# Antibody variants against a DUF1059 domain-containing protein

Target, a DUF1059 domain-containing protein from Chloroflexota: MLIRYSCKDMGLTCQFFVKGVTLEEVTKMAFDHVMEKHQDQFNNIQTEAEIERMQQALARSTRVVPG

Starting antibody Fv, numbered sequentially along each chain: VH: EVQLVESGGGLVQPGGSLRLSCAASGFTLGNYKMNWVRQAPGKGLEWVGEIFDNDFFETTHYAESVKGRFTISRDDSKNSLYLQMNSLKTEDTAVYYCARDPWLFDLDTGEWINENPWGQGTTVTVSS VL: DIVMTQTPLSLSVTPGQPASISCKSSQSLVSYDGITYLNWVLQKPGQSPQRLIYEGSNRDSGVPDRFSGSGSGTDFTLKISRVEAEDVGVYYCMQDYDNWTFGQGTKLEIK

Predicted complex (target, then binder):
Amino acid sequence: MLIRYSCKDMGLTCQFFVKGVTLEEVTKMAFDHVMEKHQDQFNNIQTEAEIERMQQALARSTRVVPG
Amino acid sequence: EVQLVESGGGLVQPGGSLRLSCAASGFTLGNYKMNWVRQAPGKGLEWVGEIFDNDFFETTHYAESVKGRFTISRDDSKNSLYLQMNSLKTEDTAVYYCARDPWLFDLDTGEWINENPWGQGTTVTVSS
Amino acid sequence: DIVMTQTPLSLSVTPGQPASISCKSSQSLVSYDGITYLNWVLQKPGQSPQRLIYEGSNRDSGVPDRFSGSGSGTDFTLKISRVEAEDVGVYYCMQDYDNWTFGQGTKLEIK
């Protein structure tokens, strides 16, 4: 069992996905991608509260997939 | 326990306007991508549009047949979805359904949700 | 827009016999990570639509195992191994790769 994030499930026009063993691992990798490639669609993410809100949105854009 | 209930349908003349509502219970509507789908009498299903807000931006998309005339919105305080229909045409006559896109990780329960509930529909008749 | 084409548009089946419905999409419904964005939806007489199959071949909860979905890329099939009276209705294939698009529907009747 793996956890999979995709930009498509986040509502972005992007084919990016990432898989991992834990939700924390996957959301971290997804966060790095979104900040690098999609920063124009998100306000500046600087405070701890803003980072947490983004991580929650990314977590909601995940599915469970076969390992 | 998850339920969607459409309302606001009725009879309206061509060129008129109507606002449909979709009240959600058993889940937080604002966390999901929501869709409107319609069905003309004796015809198949036709997607009307979608709305999604990922807490950072809101996106809407519309079928070409309704673009510029219909607007999808939501009110998180009322847990409700809306379809504002303007410049109505006779071909807009249909039963209108709201439907929830299925995929969500629920942060409160730690579970992945994959259910695709539909409402029971509300009838719009556009006739002279 | 992704166009979904269903065949046949109508089926009349003797109870206990199989049924097969074909669906073709104007472009691939498979993402780079292998997710198939193809669903089958049933609308029984007088009812709202309900999803039967998601991701090409996975049955929703409560859907009998006589229903099976298969296919690849652009060509998809829904099979009912033994049609029962409760299976009457209109079957739609639906893509959720880019927005939602439905096929024309296939009306299943018992003869």

Every structure and binding outcome here is computed, and none is measured.

## VH tryptophan 112 to leucine

Mutating VH tryptophan 112 to leucine, in CDR-H3, lowers predicted affinity relative to the start, which remains the running best. The indole lies against target Ile3, Arg63 and Val64, and the residue hydrogen-bonds to Thr62. Leucine keeps only the Val64 contact, and new hydrogen bonds elsewhere apparently cannot compensate.

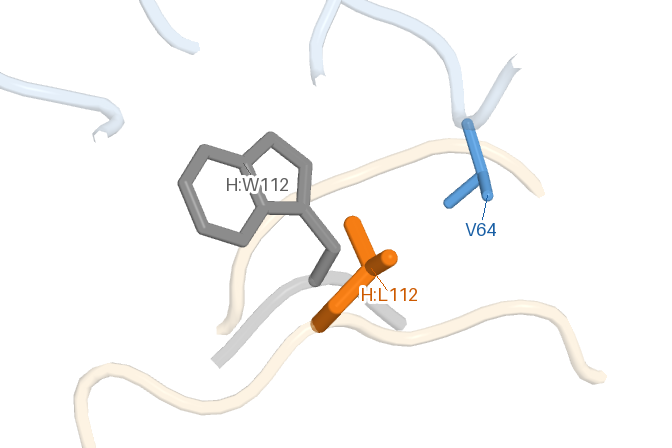
VH tryptophan 112 (gray) to leucine (orange) beside target Val64 (blue), with the old binder overlaid on the new pose. Dashes in these pictures mark polar contacts in a single prediction; the text follows the consensus of the predictions, so the two can differ.

## VH aspartate 55 to glutamate and VL tyrosine 32 to glycine

With VH aspartate 55 to glutamate in CDR-H2 and VL tyrosine 32 to glycine in CDR-L1, the variant is predicted to bind better and becomes the running best. VH position 55 gives up a salt bridge to target Arg60, and VL Gly32 only grazes target Phe17, where the tyrosine rested. Meanwhile, VH Phe105 gains a backbone hydrogen bond with target Arg60, and VL Asp33 settles against target Arg4. These adjustments may explain the gain, but neither mutation can be credited alone.

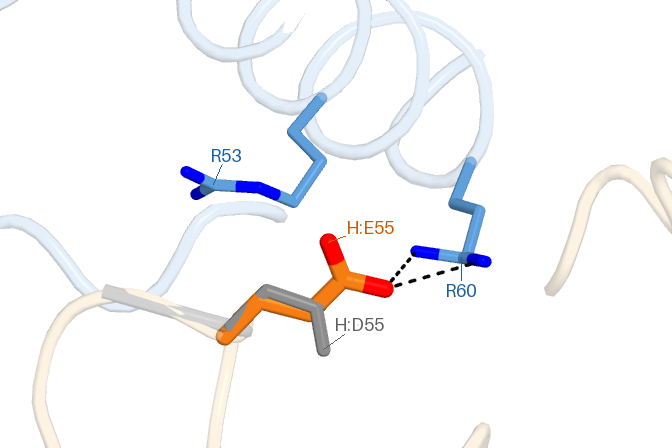
VH aspartate 55 to glutamate, with target Arg53 and Arg60.

## VL aspartate 33 to lysine

Changing VL aspartate 33 to lysine in CDR-L1 brings a large predicted loss. Aspartate forms a salt bridge with Arg4 on a target strand, whereas lysine, sharing that arginine's charge, merely brushes target Phe17. Hydrogen bonds from VL Tyr37 and VL Tyr97 also disappear.

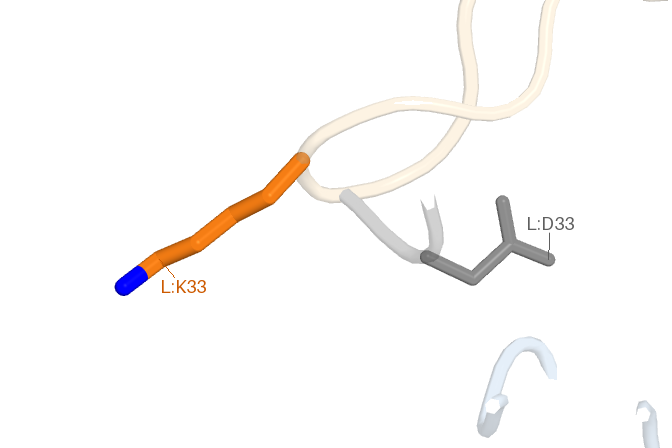
VL aspartate 33 to lysine, with the old binder overlaid on the new pose and no target residue near enough to draw.

## VH tryptophan 112 to tyrosine and VL tyrosine 97 to arginine

Combining VH tryptophan 112 to tyrosine with VL tyrosine 97 to arginine, in CDR-L3, leaves predicted affinity about the same, and neither is kept. VH Tyr112 loses target Ile3 but still meets Arg63 and Val64 and hydrogen-bonds to Thr62. VL Arg97 retains a backbone hydrogen bond to target Lys8. Both seem to preserve the essentials, although opposing effects could cancel.

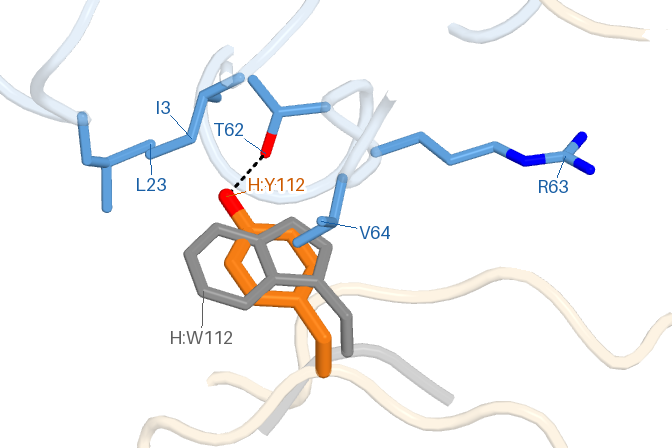
VH tryptophan 112 to tyrosine, with target Ile3, Thr62, Arg63 and Val64.

## VH phenylalanine 57 to tyrosine

The variant carrying VH phenylalanine 57 to tyrosine, in CDR-H2, is expected to be a weaker binder. Phenylalanine sits among target Gly11, Leu12, Gln41 and Phe42, of which tyrosine keeps only Phe42. It hydrogen-bonds to the backbone of target Met10, but VH Asn54 loses its own bond there, so the hydroxyl seems to cost packing while merely exchanging polar partners.

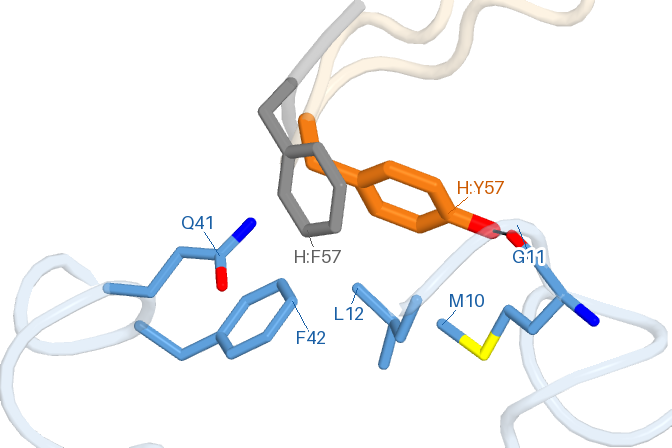
VH phenylalanine 57 to tyrosine, with target Met10, Gly11, Leu12, Gln41 and Phe42.

## VL aspartate 33 to leucine

Predicted affinity is far lower with VL aspartate 33 to leucine. Leucine still touches target Phe17 but cannot pair with Arg4, which forms a salt bridge with VL Glu55 instead. CDR-H3 also loses contacts with target Arg60. Even without charge reversal, removing this acid appears costly.

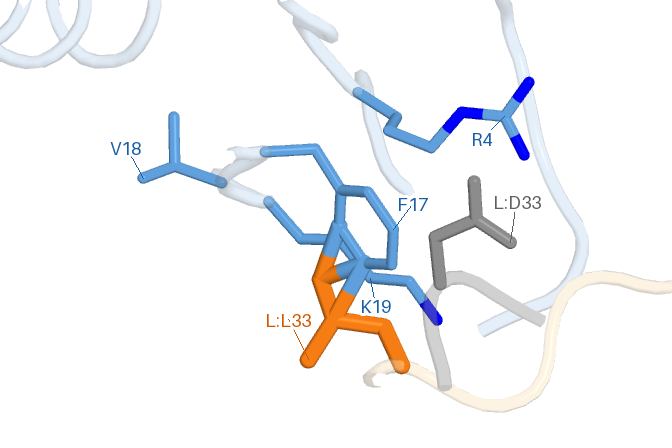
VL aspartate 33 to leucine, with target Arg4, Phe17, Val18 and Lys19.

## VH tryptophan 112 to isoleucine

After mutation of VH tryptophan 112 to isoleucine, the antibody is predicted to bind far worse. Like leucine, isoleucine reaches only target Val64, and VH Phe105 loses its hold on target Arg60. A short aliphatic group probably lacks both the breadth and the polar atom that this target strand favors.

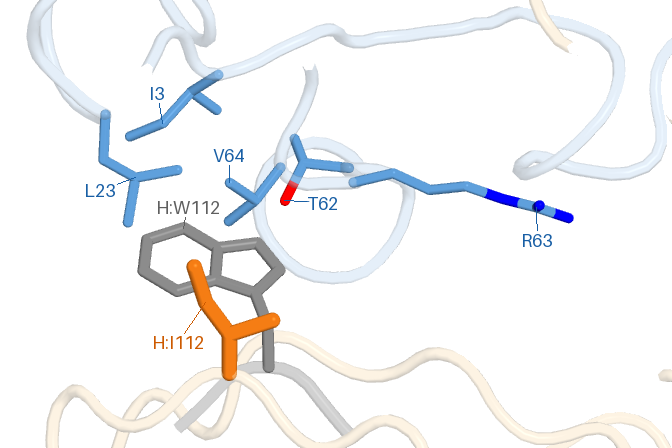
VH tryptophan 112 to isoleucine, with target Ile3, Thr62, Arg63 and Val64.

## VH glutamate 55 to glycine

A predicted gain follows from VH glutamate 55 to glycine, which joins the running best. Glutamate only skims Arg53 on a target helix, while glycine hydrogen-bonds to it through the backbone. The backbone of VH Asn31 also gains a bond to target Arg60. Glycine's conformational freedom may let the loop fit this helix more closely.

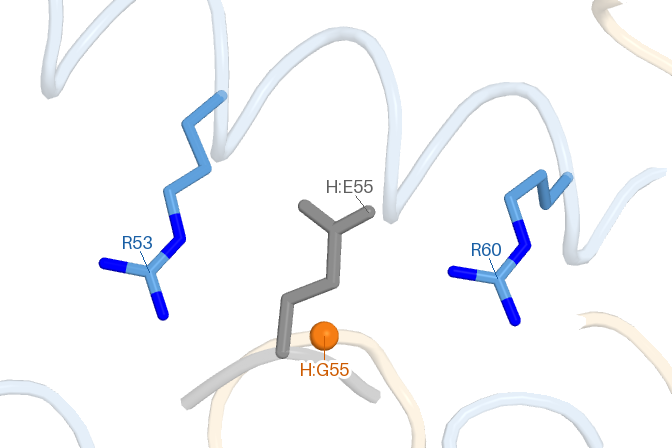
VH glutamate 55 to glycine, with target Arg53 and Arg60.

## VH asparagine 54 to methionine

Mutating VH asparagine 54 to methionine, in CDR-H2, is expected to give a much weaker binder. Asparagine hydrogen-bonds to the backbone of target Met10. Methionine extends to target Leu12 and Phe42 but forfeits that bond, suggesting that a well-placed amide matters more here than added hydrophobic surface.

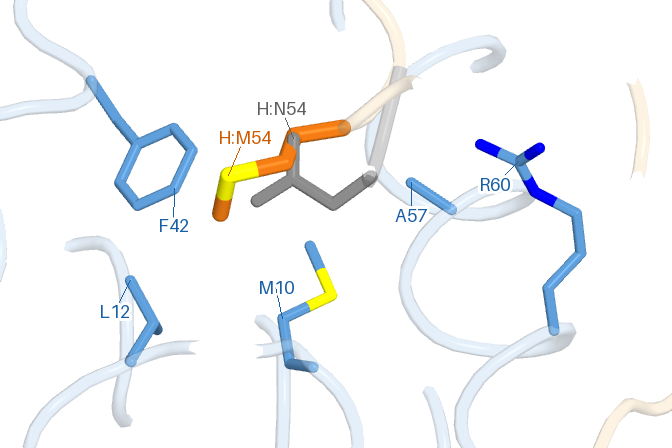
VH asparagine 54 to methionine, with target Met10, Leu12 and Phe42.

## VL aspartate 33 to threonine

The predicted loss for VL aspartate 33 to threonine is large. Threonine still touches target Arg4 and Phe17, but a neutral hydrogen bond replaces the salt bridge, and VL Tyr97 loses contacts. Taken with lysine and leucine, this points to negative charge as the feature that matters.

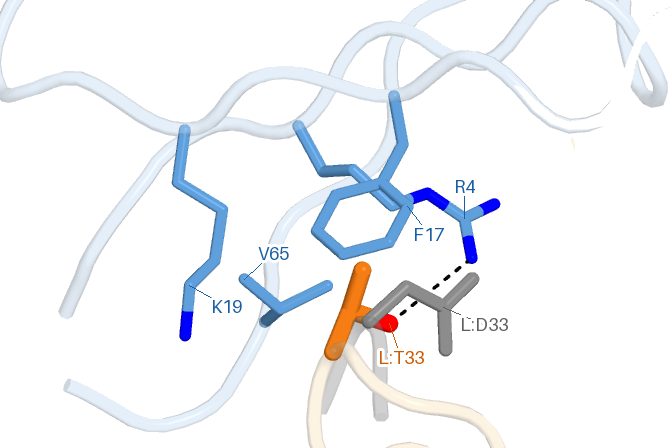
VL aspartate 33 to threonine, with target Arg4, Phe17, Lys19 and Val65.

## VL isoleucine 35 to phenylalanine

With VL isoleucine 35 to phenylalanine, in CDR-L1, predicted affinity is lower. Both side chains lie against target Arg4, Arg63 and Val65, so the contacts do not explain the difference.

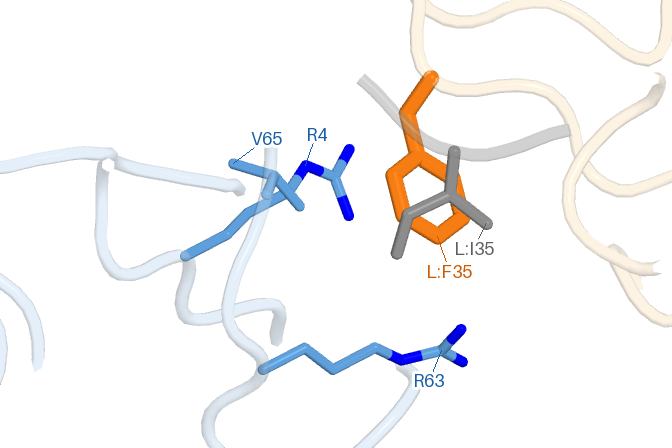
VL isoleucine 35 to phenylalanine, with target Arg4, Arg63 and Val65.

## VH phenylalanine 52 to tyrosine and VH phenylalanine 56 to tyrosine

A variant pairing VH phenylalanine 52 to tyrosine with VH phenylalanine 56 to tyrosine, both in CDR-H2, is predicted to bind far worse. VH residue 52 shifts from target Met10 to Gly11. VH residue 56 keeps target Phe42, Arg53 and Met54 but loses Ile45 and Ala57, while VH Asn54 parts from target Met10. Hydroxyls may fit this largely nonpolar patch poorly, though the two effects cannot be separated.

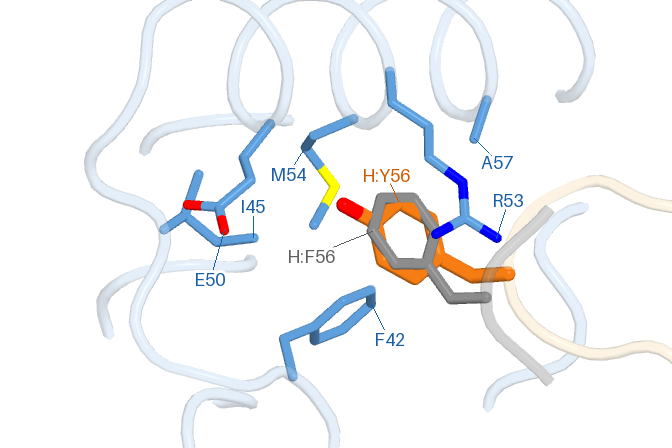
VH phenylalanine 56 to tyrosine, with target Phe42, Ile45, Arg53, Met54 and Ala57.

## VH tryptophan 112 to leucine in a different background

Repeated on the current running best, VH tryptophan 112 to leucine causes a large predicted loss. Tryptophan here also reaches target Leu23, whereas leucine again meets only target Val64 and makes no bond to Thr62. VH Phe52 and VH Phe105 lose contacts too, suggesting that the ring helps seat the wider interface.

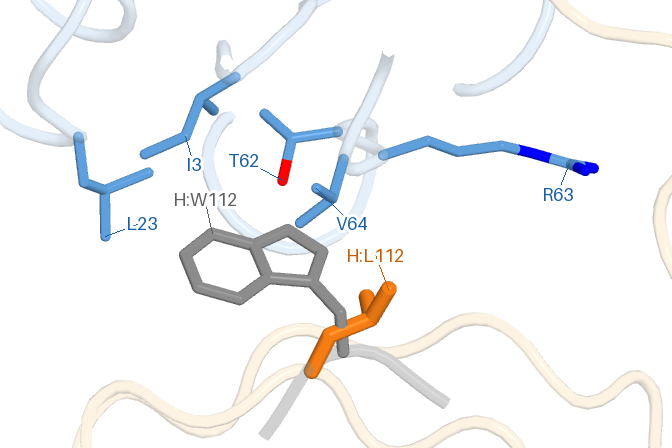
VH tryptophan 112 to leucine, with target Ile3, Leu23, Thr62, Arg63 and Val64.

## VH asparagine 31 to leucine

Predicted affinity is higher with VH asparagine 31 to leucine, in CDR-H1, and the mutation enters the running best. A backbone hydrogen bond to target Arg60 gives way to packing against the same residue. Arginine has a hydrocarbon stem beneath its charged tip, which may suit leucine.

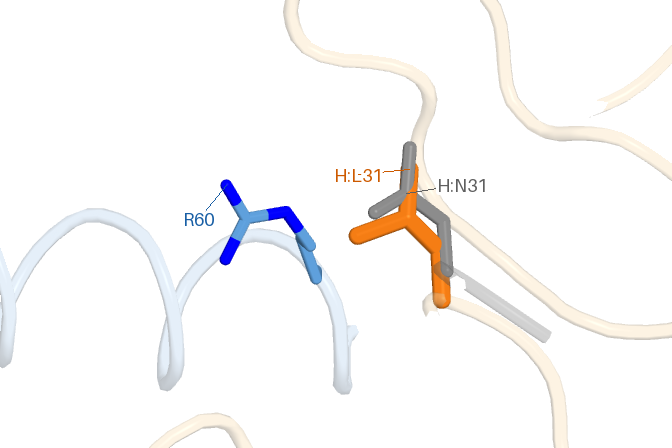
VH asparagine 31 to leucine, with target Arg60.

## VH tryptophan 103 to phenylalanine

Mutating VH tryptophan 103 to phenylalanine, in CDR-H3, leaves predicted affinity essentially unchanged, and tryptophan stays. Either ring rests against target Arg63, so the smaller one appears sufficient.

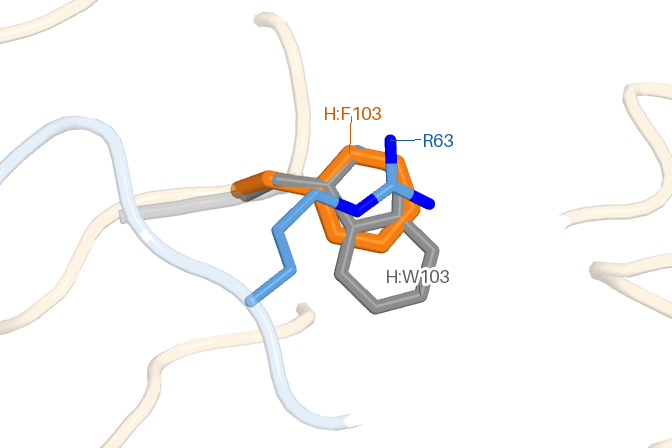
VH tryptophan 103 to phenylalanine, with target Arg63.

## VL tyrosine 37 to glutamine

The variant with VL tyrosine 37 to glutamine, in CDR-L1, is expected to be a weaker binder. Tyrosine hydrogen-bonds to target Arg4, while the shorter glutamine makes only glancing contact with target Lys8 and Arg63. New backbone hydrogen bonds elsewhere do not seem to repay that loss.

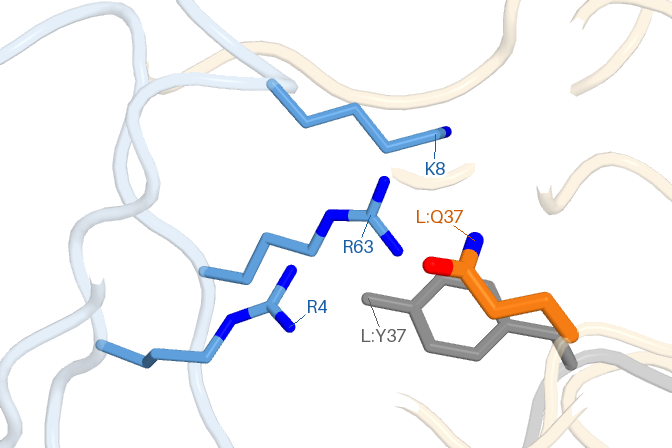
VL tyrosine 37 to glutamine, with target Arg4, Lys8 and Arg63.

## The overall best design

The best design is predicted to bind far better than the start. It carries VH asparagine 31 to leucine, VH aspartate 55 to glycine (by way of glutamate) and VL tyrosine 32 to glycine.

Its sequence: VH: EVQLVESGGGLVQPGGSLRLSCAASGFTLGLYKMNWVRQAPGKGLEWVGEIFDNGFFETTHYAESVKGRFTISRDDSKNSLYLQMNSLKTEDTAVYYCARDPWLFDLDTGEWINENPWGQGTTVTVSS VL: DIVMTQTPLSLSVTPGQPASISCKSSQSLVSGDGITYLNWVLQKPGQSPQRLIYEGSNRDSGVPDRFSGSGSGTDFTLKISRVEAEDVGVYYCMQDYDNWTFGQGTKLEIK

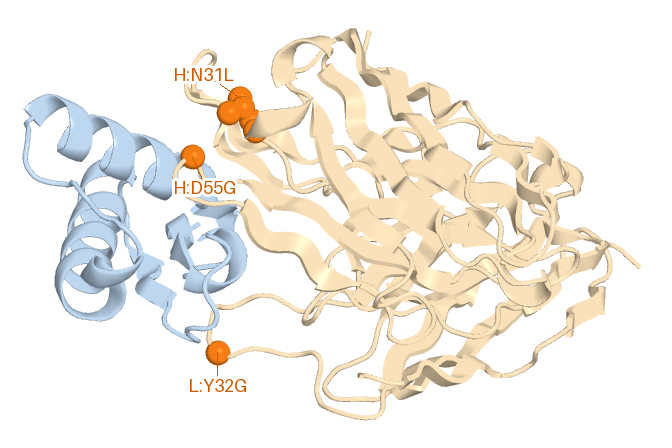
The final complex, with the target pale blue, the binder pale orange and side chains that differ from the start as orange spheres.

## What this target wants from a binder

Along the target's strands, the predictions favor a negative charge at VL 33 and a tyrosine at VL 37, both engaging target Arg4. They also favor a large aromatic side chain at VH 112 that can hydrogen-bond to target Thr62: tryptophan, or possibly tyrosine. VH 103 accepts either tryptophan or phenylalanine.

Around target Met10 and Phe42, they favor the amide of VH Asn54 surrounded by phenylalanines at VH 52, 56 and 57. On the target helix bearing Arg53 and Arg60, they prefer glycine to an acid at VH 55 and leucine to asparagine at VH 31, so not every arginine calls for an opposite charge.

The predictions argue against a neutral or positive residue at VL 33, aliphatic residues at VH 112, methionine at VH 54, phenylalanine in place of VL Ile35, glutamine at VL 37, and added hydroxyls at VH 57 or at VH 52 and 56 together.